The target is a BrnT family toxin from Cyanophyceae.

Target sequence: MTIFMQFREFDWDQSKRYSNIEKHRIDFAAVPPIFDGHCLIREDNRQDYQEIRMCLLGQLNGIICYVVYTIRGETCRLISARRANERERRKYQESIPQDGDC

Starting nanobody, numbered sequentially along the chain: EVQLLESGGGEVQPGGSLRLSCAASGFTFSDYWNSWYRQAPGKQREWVSTINLDANTFYAESVKGRFTISRDNAKNTLYLQMSSLRAEDTAVYYCARLPMTDGWVIKGEDPVWGQGTLVTVKP

Here is the predicted structure of the unmutated complex.
Amino acid sequence: MTIFMQFREFDWDQSKRYSNIEKHRIDFAAVPPIFDGHCLIREDNRQDYQEIRMCLLGQLNGIICYVVYTIRGETCRLISARRANERERRKYQESIPQDGDC
Amino acid sequence: EVQLLESGGGEVQPGGSLRLSCAASGFTFSDYWNSWYRQAPGKQREWVSTINLDANTFYAESVKGRFTISRDNAKNTLYLQMSSLRAEDTAVYYCARLPMTDGWVIKGEDPVWGQGTLVTVKP
């Protein structure tokens, strides 16, 4: 059983959604499919005593993105989403199996 | 060989307390995130609590204020102190080593699971 991976739903703060579009040109409403592909995850370095906070590197429409989210039961709350920088893209690409999917 | 062995389960009255233990061998608990999960009869396994590398702790809403996760690094042992137990806490409790470390990990890697220990809260 894989944990931290199967969310029943996604939510977000609507003002954060609009600022993320303006700042990063990514709409949170388009992000959920990123979780269905190859992803890297780690804990966000910020402290949150009540919620698990995560960073993700994944691919969305051929673009490698960096996503911050929290886990609330079976709900993923999106906090921010942006294009990955060069180091992050390299990290992501190094994690991909080189000889196909199997 | 990596192994996790839970103990400390049993029967308890509502409002009672139990302390679960999970002894690890073949790896160091403090190098990974560690969790407790539980599975009631006929239900899916659900998350209970997690302790990360820095010993920050996280709890499911249903157990906040009643359960405490801790880790004894010298004994390589994870604990779950349960108090104010309720009938809905009846389940098999599982210890887990999560694949999370201090860096990036591939999403979807499986935890290492223990065999489980049964907790029964009598009505």
């Amino acid at each position: 059983m894989t944990i931290f991976m199967q969310f029943r739903e996604f939510d977000w703060d609507q003002s954060k959604r609009y600022s993320n579009i303006e700042k990063h040109r990514i709409d949170f409403a388009a992000v959920p499919p990123i979780f269905d592909g190859h992803c890297l995850i780690r804990e966000d370095n910020r402290q949150d005593y009540q919620e698990i906070r995560m960073c993700l590197l994944g691919q969305l429409n051929g673009i490698i993105c960096y996503v911050v989210y929290t886990i609330r039961g079976e709900t993923c709350r999106l906090i921010s989403a942006r294009r990955a920088n060069e180091r992050e893209r390299r990290k992501y690409q190094e994690s991909i199996p080189q000889d196909g999917d199997c | 060989e990596v192994q996790l062995l839970e103990s400390g389960g049993g029967e308890v009255q509502p409002g009672g307390s139990l302390r679960l233990s999970c002894a690890a061998s073949g790896f160091t608990f403090s190098d990974y995130w560690n969790s407790w999960y539980r599975q009631a009869p006929g239900k899916q396994r659900e998350w209970v609590s997690t302790i990360n590398l820095d010993a920050n702790t996280f709890y499911a809403e249903s157990v906040k204020g009643r359960f405490t996760i801790s880790r004894d690094n010298a004994k390589n042992t994870l604990y779950l102190q349960m108090s104010s137990l309720r009938a809905e806490d009846t389940a098999v409790y599982y210890c887990a080593r999560l694949p999370m470390t201090d860096g990036w990990v591939i999403k979807g890697e499986d935890p290492v699971w223990g065999q489980g220990t049964l907790v029964t809260v009598k009505p």

All structures and binding changes are computed rather than measured, reflecting how a structure prediction model rates each variant's interface.

## Variant 1

Problem: How does D54L+E109L, replacing acidic residues in CDR2 and CDR3 with leucines, compare with the starting design?

Solution: It gives a large predicted gain and becomes the template. Binder Asp54 has no steady contact, whereas Leu54 lies against target Glu43 and Asn45; position 109 has no steady partner either way. The pose shifts, and binder Asn56 gains a hydrogen bond to Glu43. Neither edit can be credited alone.

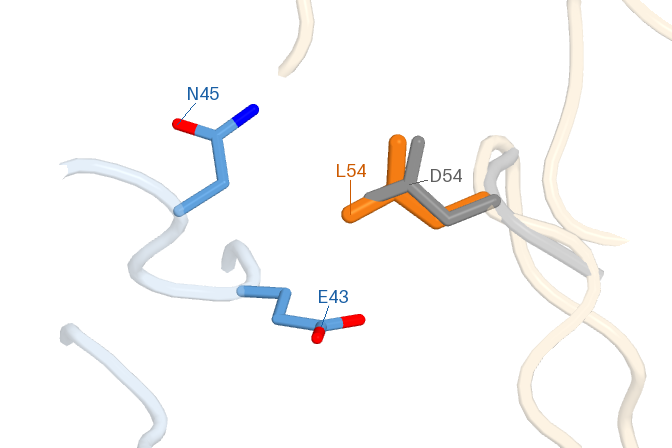
D54L beside target Glu43 and Asn45, with the old binder overlaid on the new pose (old side chain gray, new orange, target blue). Dashes in these pictures mark polar contacts in a single prediction; some don't hold up in repeat predictions, and the text doesn't count them.

## Variant 2

Problem: What does N56D, turning a CDR2 amide into an acid, do?

Solution: The modelled interface deteriorates sharply. Binder Asn56 hydrogen-bonds to target Glu43 and touches target Ile52. Asp56 loses both contacts and puts a negative charge near Glu43, probably replacing attraction with repulsion.

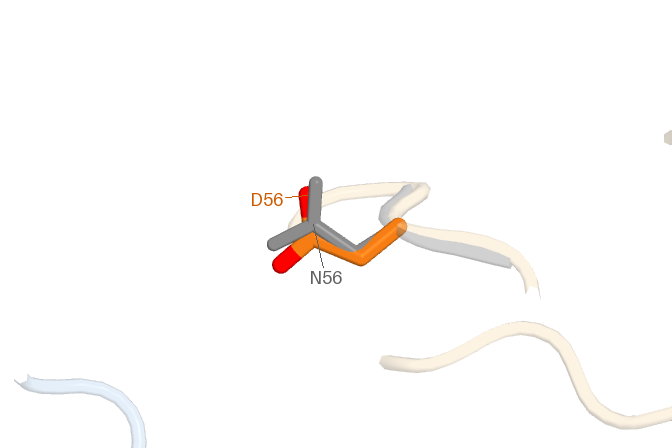
N56D, with the old binder overlaid on the new pose.

## Variant 3

Problem: How does L98I+K107Q in CDR3 fare?

Solution: It scores about level with the template, which is kept. Binder Ile98 loses leucine's contact with target Ile3. Gln107 preserves lysine's hydrogen bonds to the target backbone at Phe35 and Cys39 and adds one at Gly37, suggesting that a neutral donor can stand in for the charged one.

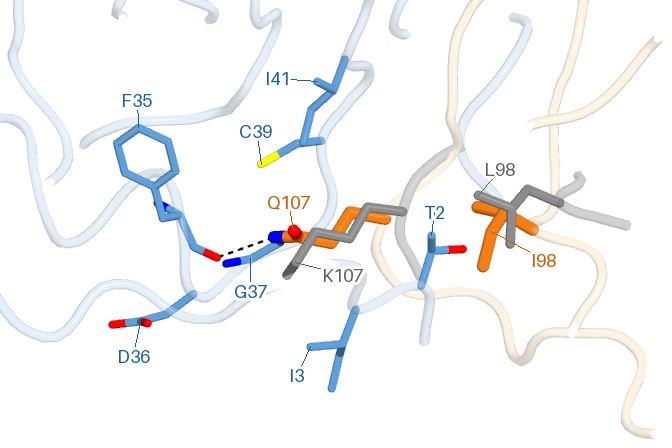
L98I+K107Q near target Ile3, Phe35, Gly37, Cys39 and Ile41.

## Variant 4

Problem: What follows from W33E+F58W, in CDR1 and CDR2?

Solution: The predicted loss is large. In the template, binder Trp33 rests on target Phe4, Arg42 and Met54, and binder Phe58 on target Phe4 and Ile52. The variant cannot be placed reliably. An acid may suit that largely hydrophobic surface poorly, but the bulkier Trp58 could also contribute.

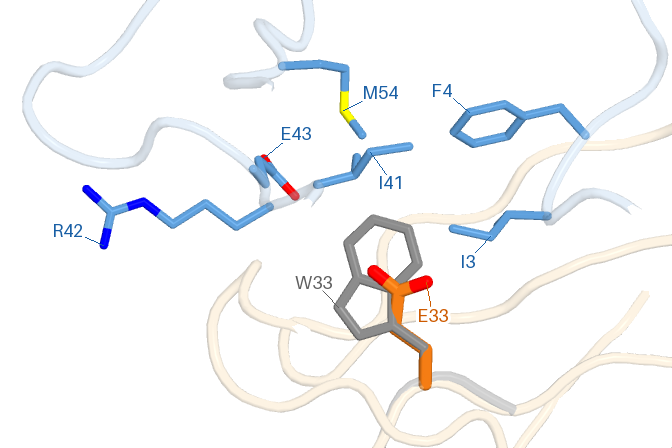
W33E overlaid on the template's pose, near target Phe4, Arg42, Glu43 and Met54.

## Variant 5

Problem: Where does K107F+G108L, making CDR3 more hydrophobic, rank?

Solution: It scores below the template. Binder Phe107 adds contacts with target Ile3, Phe4 and Met5. Binder Leu108 reaches target Ile3, Asp36 and Gly37, where glycine only grazes His38. However, lysine's hydrogen bond to the target Phe35 backbone disappears, and the extra packing may not compensate.

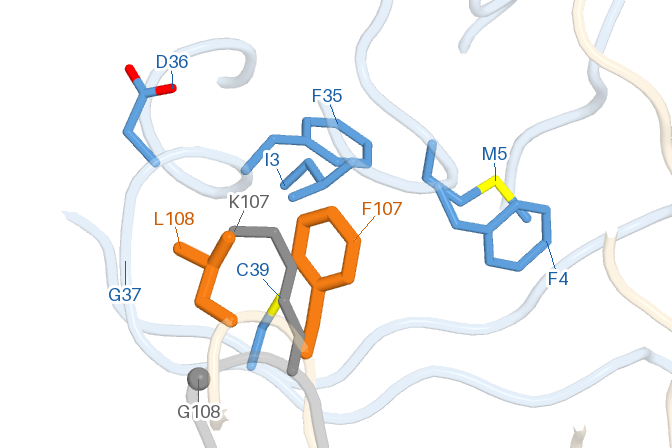
K107F+G108L among target Ile3, Phe4, Met5, Phe35, Asp36 and Gly37.

## Variant 6

Problem: What is the effect of W33K+V105I, in CDR1 and CDR3?

Solution: The variant falls far below the template, with no dependable pose. Lysine removes the binder ring that covers target Phe4, Arg42 and Met54. That seems more disruptive than slightly enlarging binder Val105, whose backbone pairs with target Ile41, though the edits are not separated.

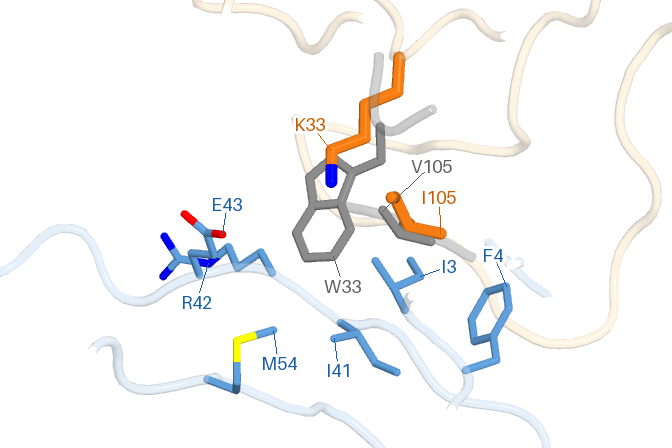
W33K+V105I near target Ile3, Phe4, Ile41, Arg42 and Met54.

## Variant 7

Problem: How does N56D+K107E, adding acids to CDR2 and CDR3, compare?

Solution: It brings a large predicted loss and an uncertain pose. In the template, binder Asn56 and Lys107 hydrogen-bond to target Glu43 and the Phe35 backbone, respectively, and carboxylates cannot donate such bonds. N56D is already very costly alone, so the share of K107E is unknown.

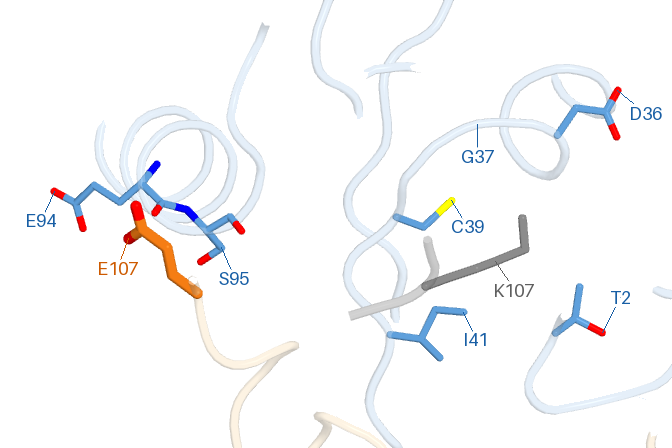
K107E overlaid on the template's pose, near target Asp36, Gly37, Cys39, Ile41 and Glu94.

## Variant 8

Problem: What happens with N52T+L54D in CDR2?

Solution: The modelled interface improves, making this the template. Binder Thr52 keeps asparagine's hydrogen bond to target Glu43 and also packs against it. Where binder Leu54 offers only packing, Asp54 hydrogen-bonds to target Asn45 and, through its backbone, to Glu43. These bonds may offset having the two acids so close.

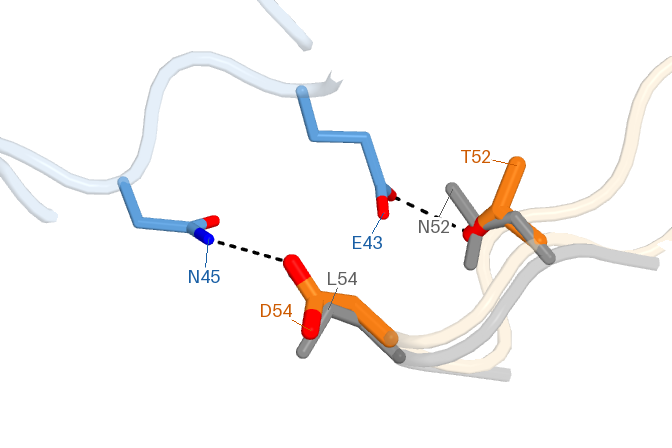
N52T+L54D beside target Glu43 and Asn45.

## Variant 9

Problem: How does W33L, an aromatic-to-aliphatic edit in CDR1, fare?

Solution: It scores far below the template. Binder Trp33 spans target Phe4, Arg42, Glu43 and Met54, whereas Leu33 merely brushes Phe4. Hydrophobicity alone appears insufficient here; a flat aromatic ring may be what fits.

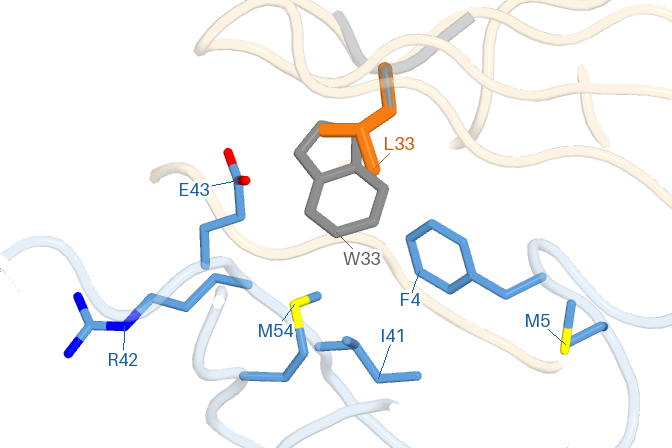
W33L near target Phe4, Arg42, Glu43 and Met54.

## Variant 10

Problem: What does I106H, placing a polar ring in CDR3, do?

Solution: A large predicted loss results. Both side chains touch target Leu40 and Ser95, so the direct contacts do not explain it. Elsewhere, hydrogen bonds vanish between binder Trp47 and target Thr2, and between binder Asp54 and target Asn45.

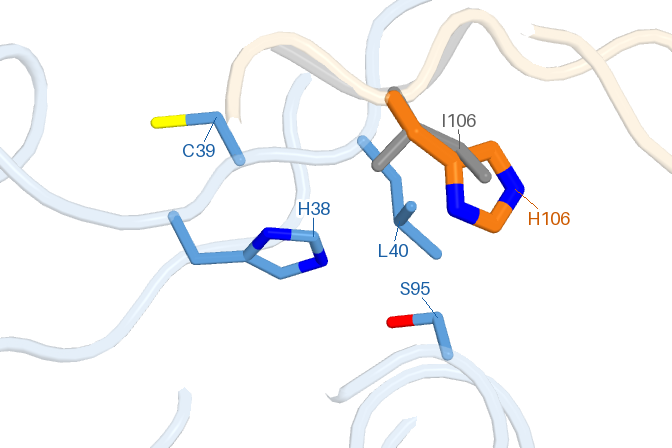
I106H beside target His38, Cys39, Leu40 and Ser95.

## Variant 11

Problem: Where does T52I+L98F, in CDR2 and CDR3, rank?

Solution: The modelled interface deteriorates. Isoleucine at binder position 52 still touches target Glu43 but lacks threonine's hydroxyl to hydrogen-bond with it. Binder residue 98 switches from target Phe4 to Ile3. The missing bond is a plausible cause, though either edit could be responsible.

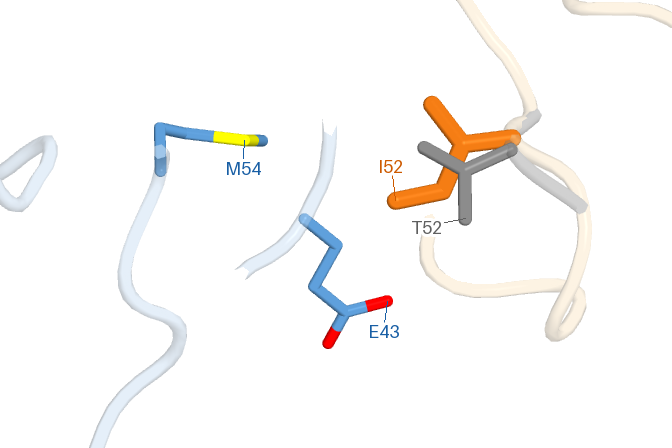
T52I near target Glu43 and Met54.

## Variant 12

Problem: What follows from V105D, introducing an acid into CDR3?

Solution: The predicted loss is large, and no reliable pose emerges. Binder Val105 pairs backbone to backbone with target Ile41. Aspartate could in principle keep that bond, but burying its charge beside a hydrophobic residue is probably costly.

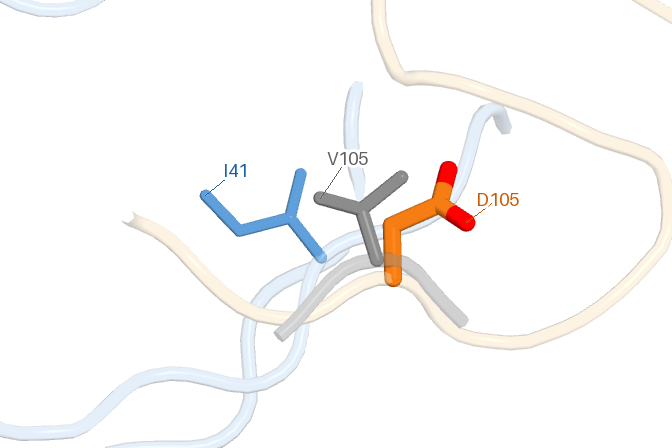
V105D beside target Ile41.

## Variant 13

Problem: How does N56D+F58W in CDR2 compare?

Solution: It ranks far below the template, and its placement is uncertain. In the template, binder Asn56 bonds to target Glu43, while binder Phe58 lies against target Ile52 and Ile71. Repulsion from Asp56 could account for the result, leaving the effect of Trp58 unresolved.

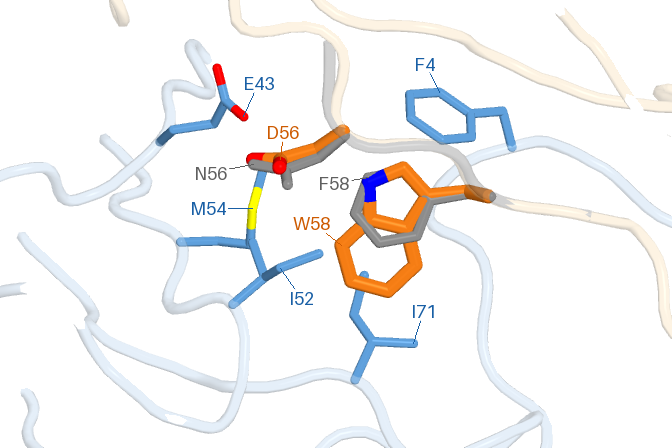
N56D+F58W overlaid on the template's pose, near target Phe4, Glu43, Ile52 and Ile71.

## Variant 14

Problem: What is the effect of V105F, adding an aromatic ring to CDR3?

Solution: It yields a predicted gain and becomes the template. Binder Phe105 retains valine's backbone bond with target Ile41 and adds packing against Ile41 and Phe4. Binder Trp33 now reaches Ile41 too. The ring likely fills hydrophobic space that valine leaves open.

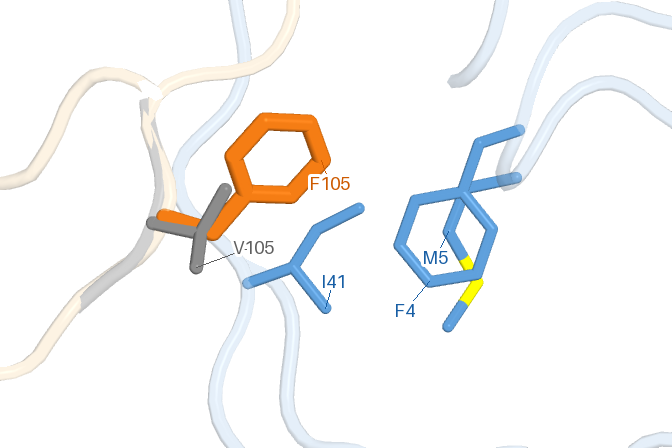
V105F beside target Phe4, Met5 and Ile41.

## Variant 15

Problem: What does D54L in CDR2 do on its own?

Solution: Predicted binding is essentially unchanged, so Asp54 stays. Leucine gives up the hydrogen bond to target Asn45 but packs there instead, removes the like charge near target Glu43, and bonds to Glu43 through its backbone. These effects appear to cancel.

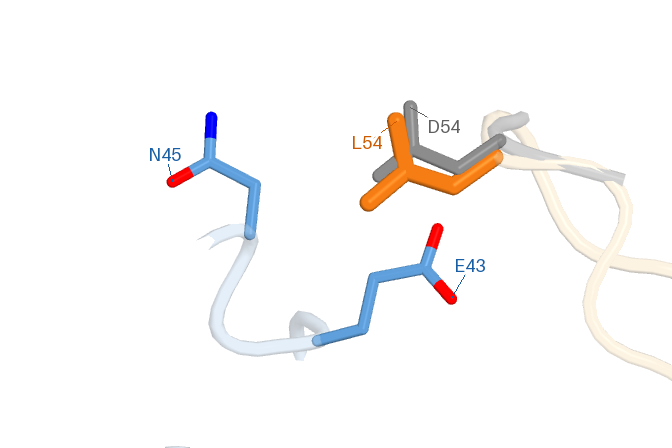
D54L beside target Glu43 and Asn45.

## Variant 16

Problem: How does T50K+F105W, enlarging residues in CDR2 and CDR3, fare?

Solution: The modelled interface deteriorates greatly, leaving no trustworthy pose. Binder Thr50 and Phe105 both touch target Phe4 in the template. A buried lysine charge or an oversized ring could disturb that cluster, but the two cannot be told apart here.

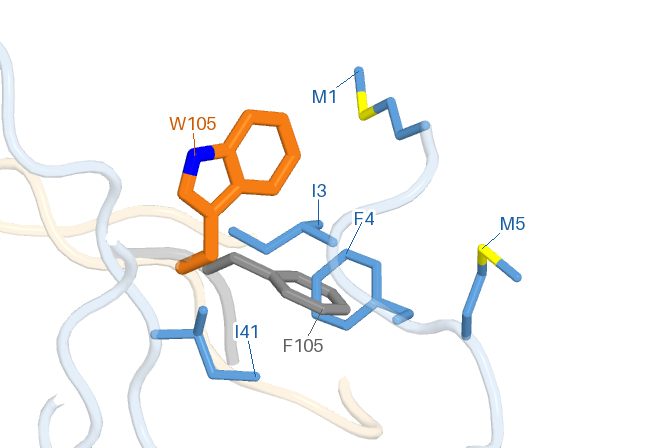
F105W near target Met1, Ile3, Phe4, Met5 and Ile41.

## Variant 17

Problem: What happens with N56H+G103E, in CDR2 and CDR3?

Solution: The variant roughly ties the template and is not carried forward. Binder His56, like asparagine, hydrogen-bonds to target Glu43 and touches target Ile52, consistent with a need for a donor. Binder Glu103 leans on target Arg42, which glycine scarcely reaches, without evident net benefit.

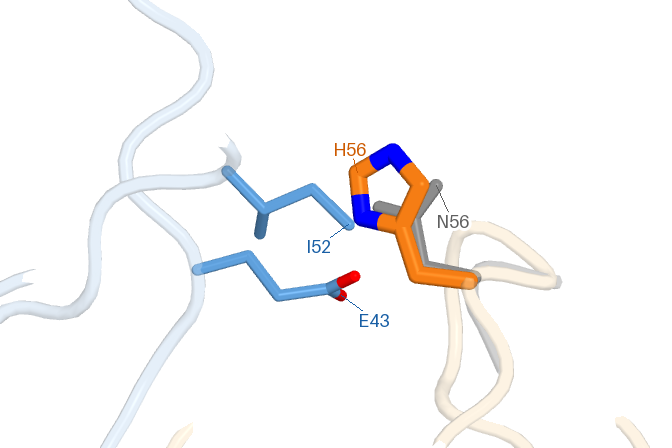
N56H beside target Glu43 and Ile52.

## Variant 18

Problem: Where does W33F+L109M, in CDR1 and CDR3, rank?

Solution: It scores about the same, and the template stands. Of tryptophan's target partners, binder Phe33 keeps only Phe4, while binder Met109 loses leucine's contact with target Pro97. An aromatic ring on Phe4 may suffice, although new contacts from binder Gln44 and Arg45 to target Met1 could be compensating.

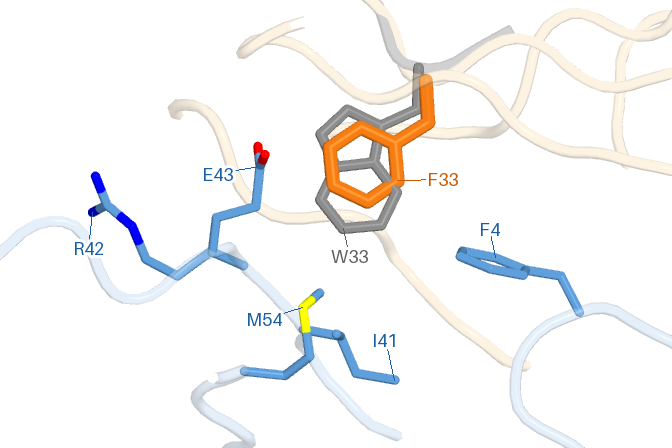
W33F near target Phe4, Ile41, Arg42 and Met54.

## Variant 19

Problem: What does D54L+K107I, replacing charges in CDR2 and CDR3, do?

Solution: It produces a predicted loss. Binder Ile107 keeps the backbone pairing with target Cys39 but loses lysine's hydrogen bonds to target Gln6 and the Phe35 backbone. Since D54L alone is neutral on this template, K107I is the likely cause.

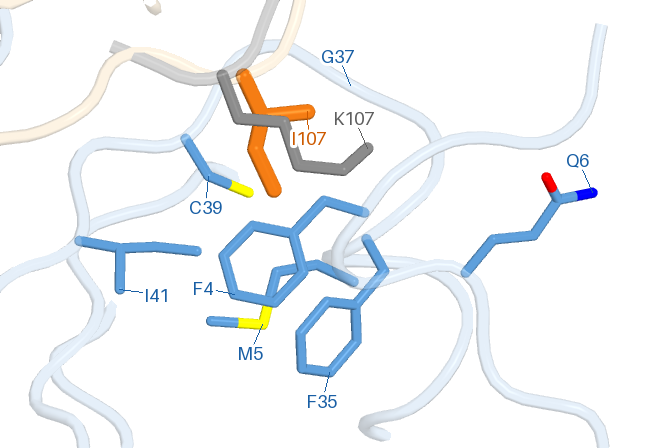
K107I near target Met5, Gln6, Phe35, Cys39 and Ile41.

## What the predictions favor

The best design is variant 14, which carries N52T+V105F+E109L relative to the start and scores far above it.

Final sequence: EVQLLESGGGEVQPGGSLRLSCAASGFTFSDYWNSWYRQAPGKQREWVSTITLDANTFYAESVKGRFTISRDNAKNTLYLQMSSLRAEDTAVYYCARLPMTDGWFIKGLDPVWGQGTLVTVKP

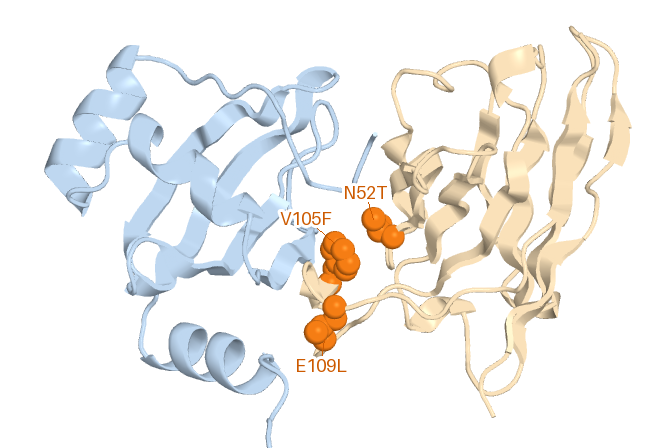
The final complex, with the target pale blue, the binder pale orange and side chains that differ from the start as orange spheres.

The predictions favor aromatic rings around target Phe4 and Ile41: phenylalanine at binder position 105, and tryptophan or possibly phenylalanine at 33. Binder Trp47, Thr50, Phe58 and Leu98 also surround Phe4. CDR3 pairs its backbone with target Cys39 and Ile41, while binder Ile106 covers target Leu40. Binder Trp104, never varied, spreads across a patch that includes target Leu40, Leu57 and Lys91.

Hydrogen-bond donors are favored at binder positions 52 (threonine) and 56 (asparagine or histidine), facing target Glu43, and at 107 (lysine or glutamine), facing the target Phe35 backbone. Binder position 54 accepts aspartate or leucine.

The clearest things to avoid in the binder are aspartate at 56 or 105, leucine at 33 and histidine at 106. Paired edits also argue, less firmly, against charges at 33 or 50 and against purely hydrophobic side chains at 52 or 107.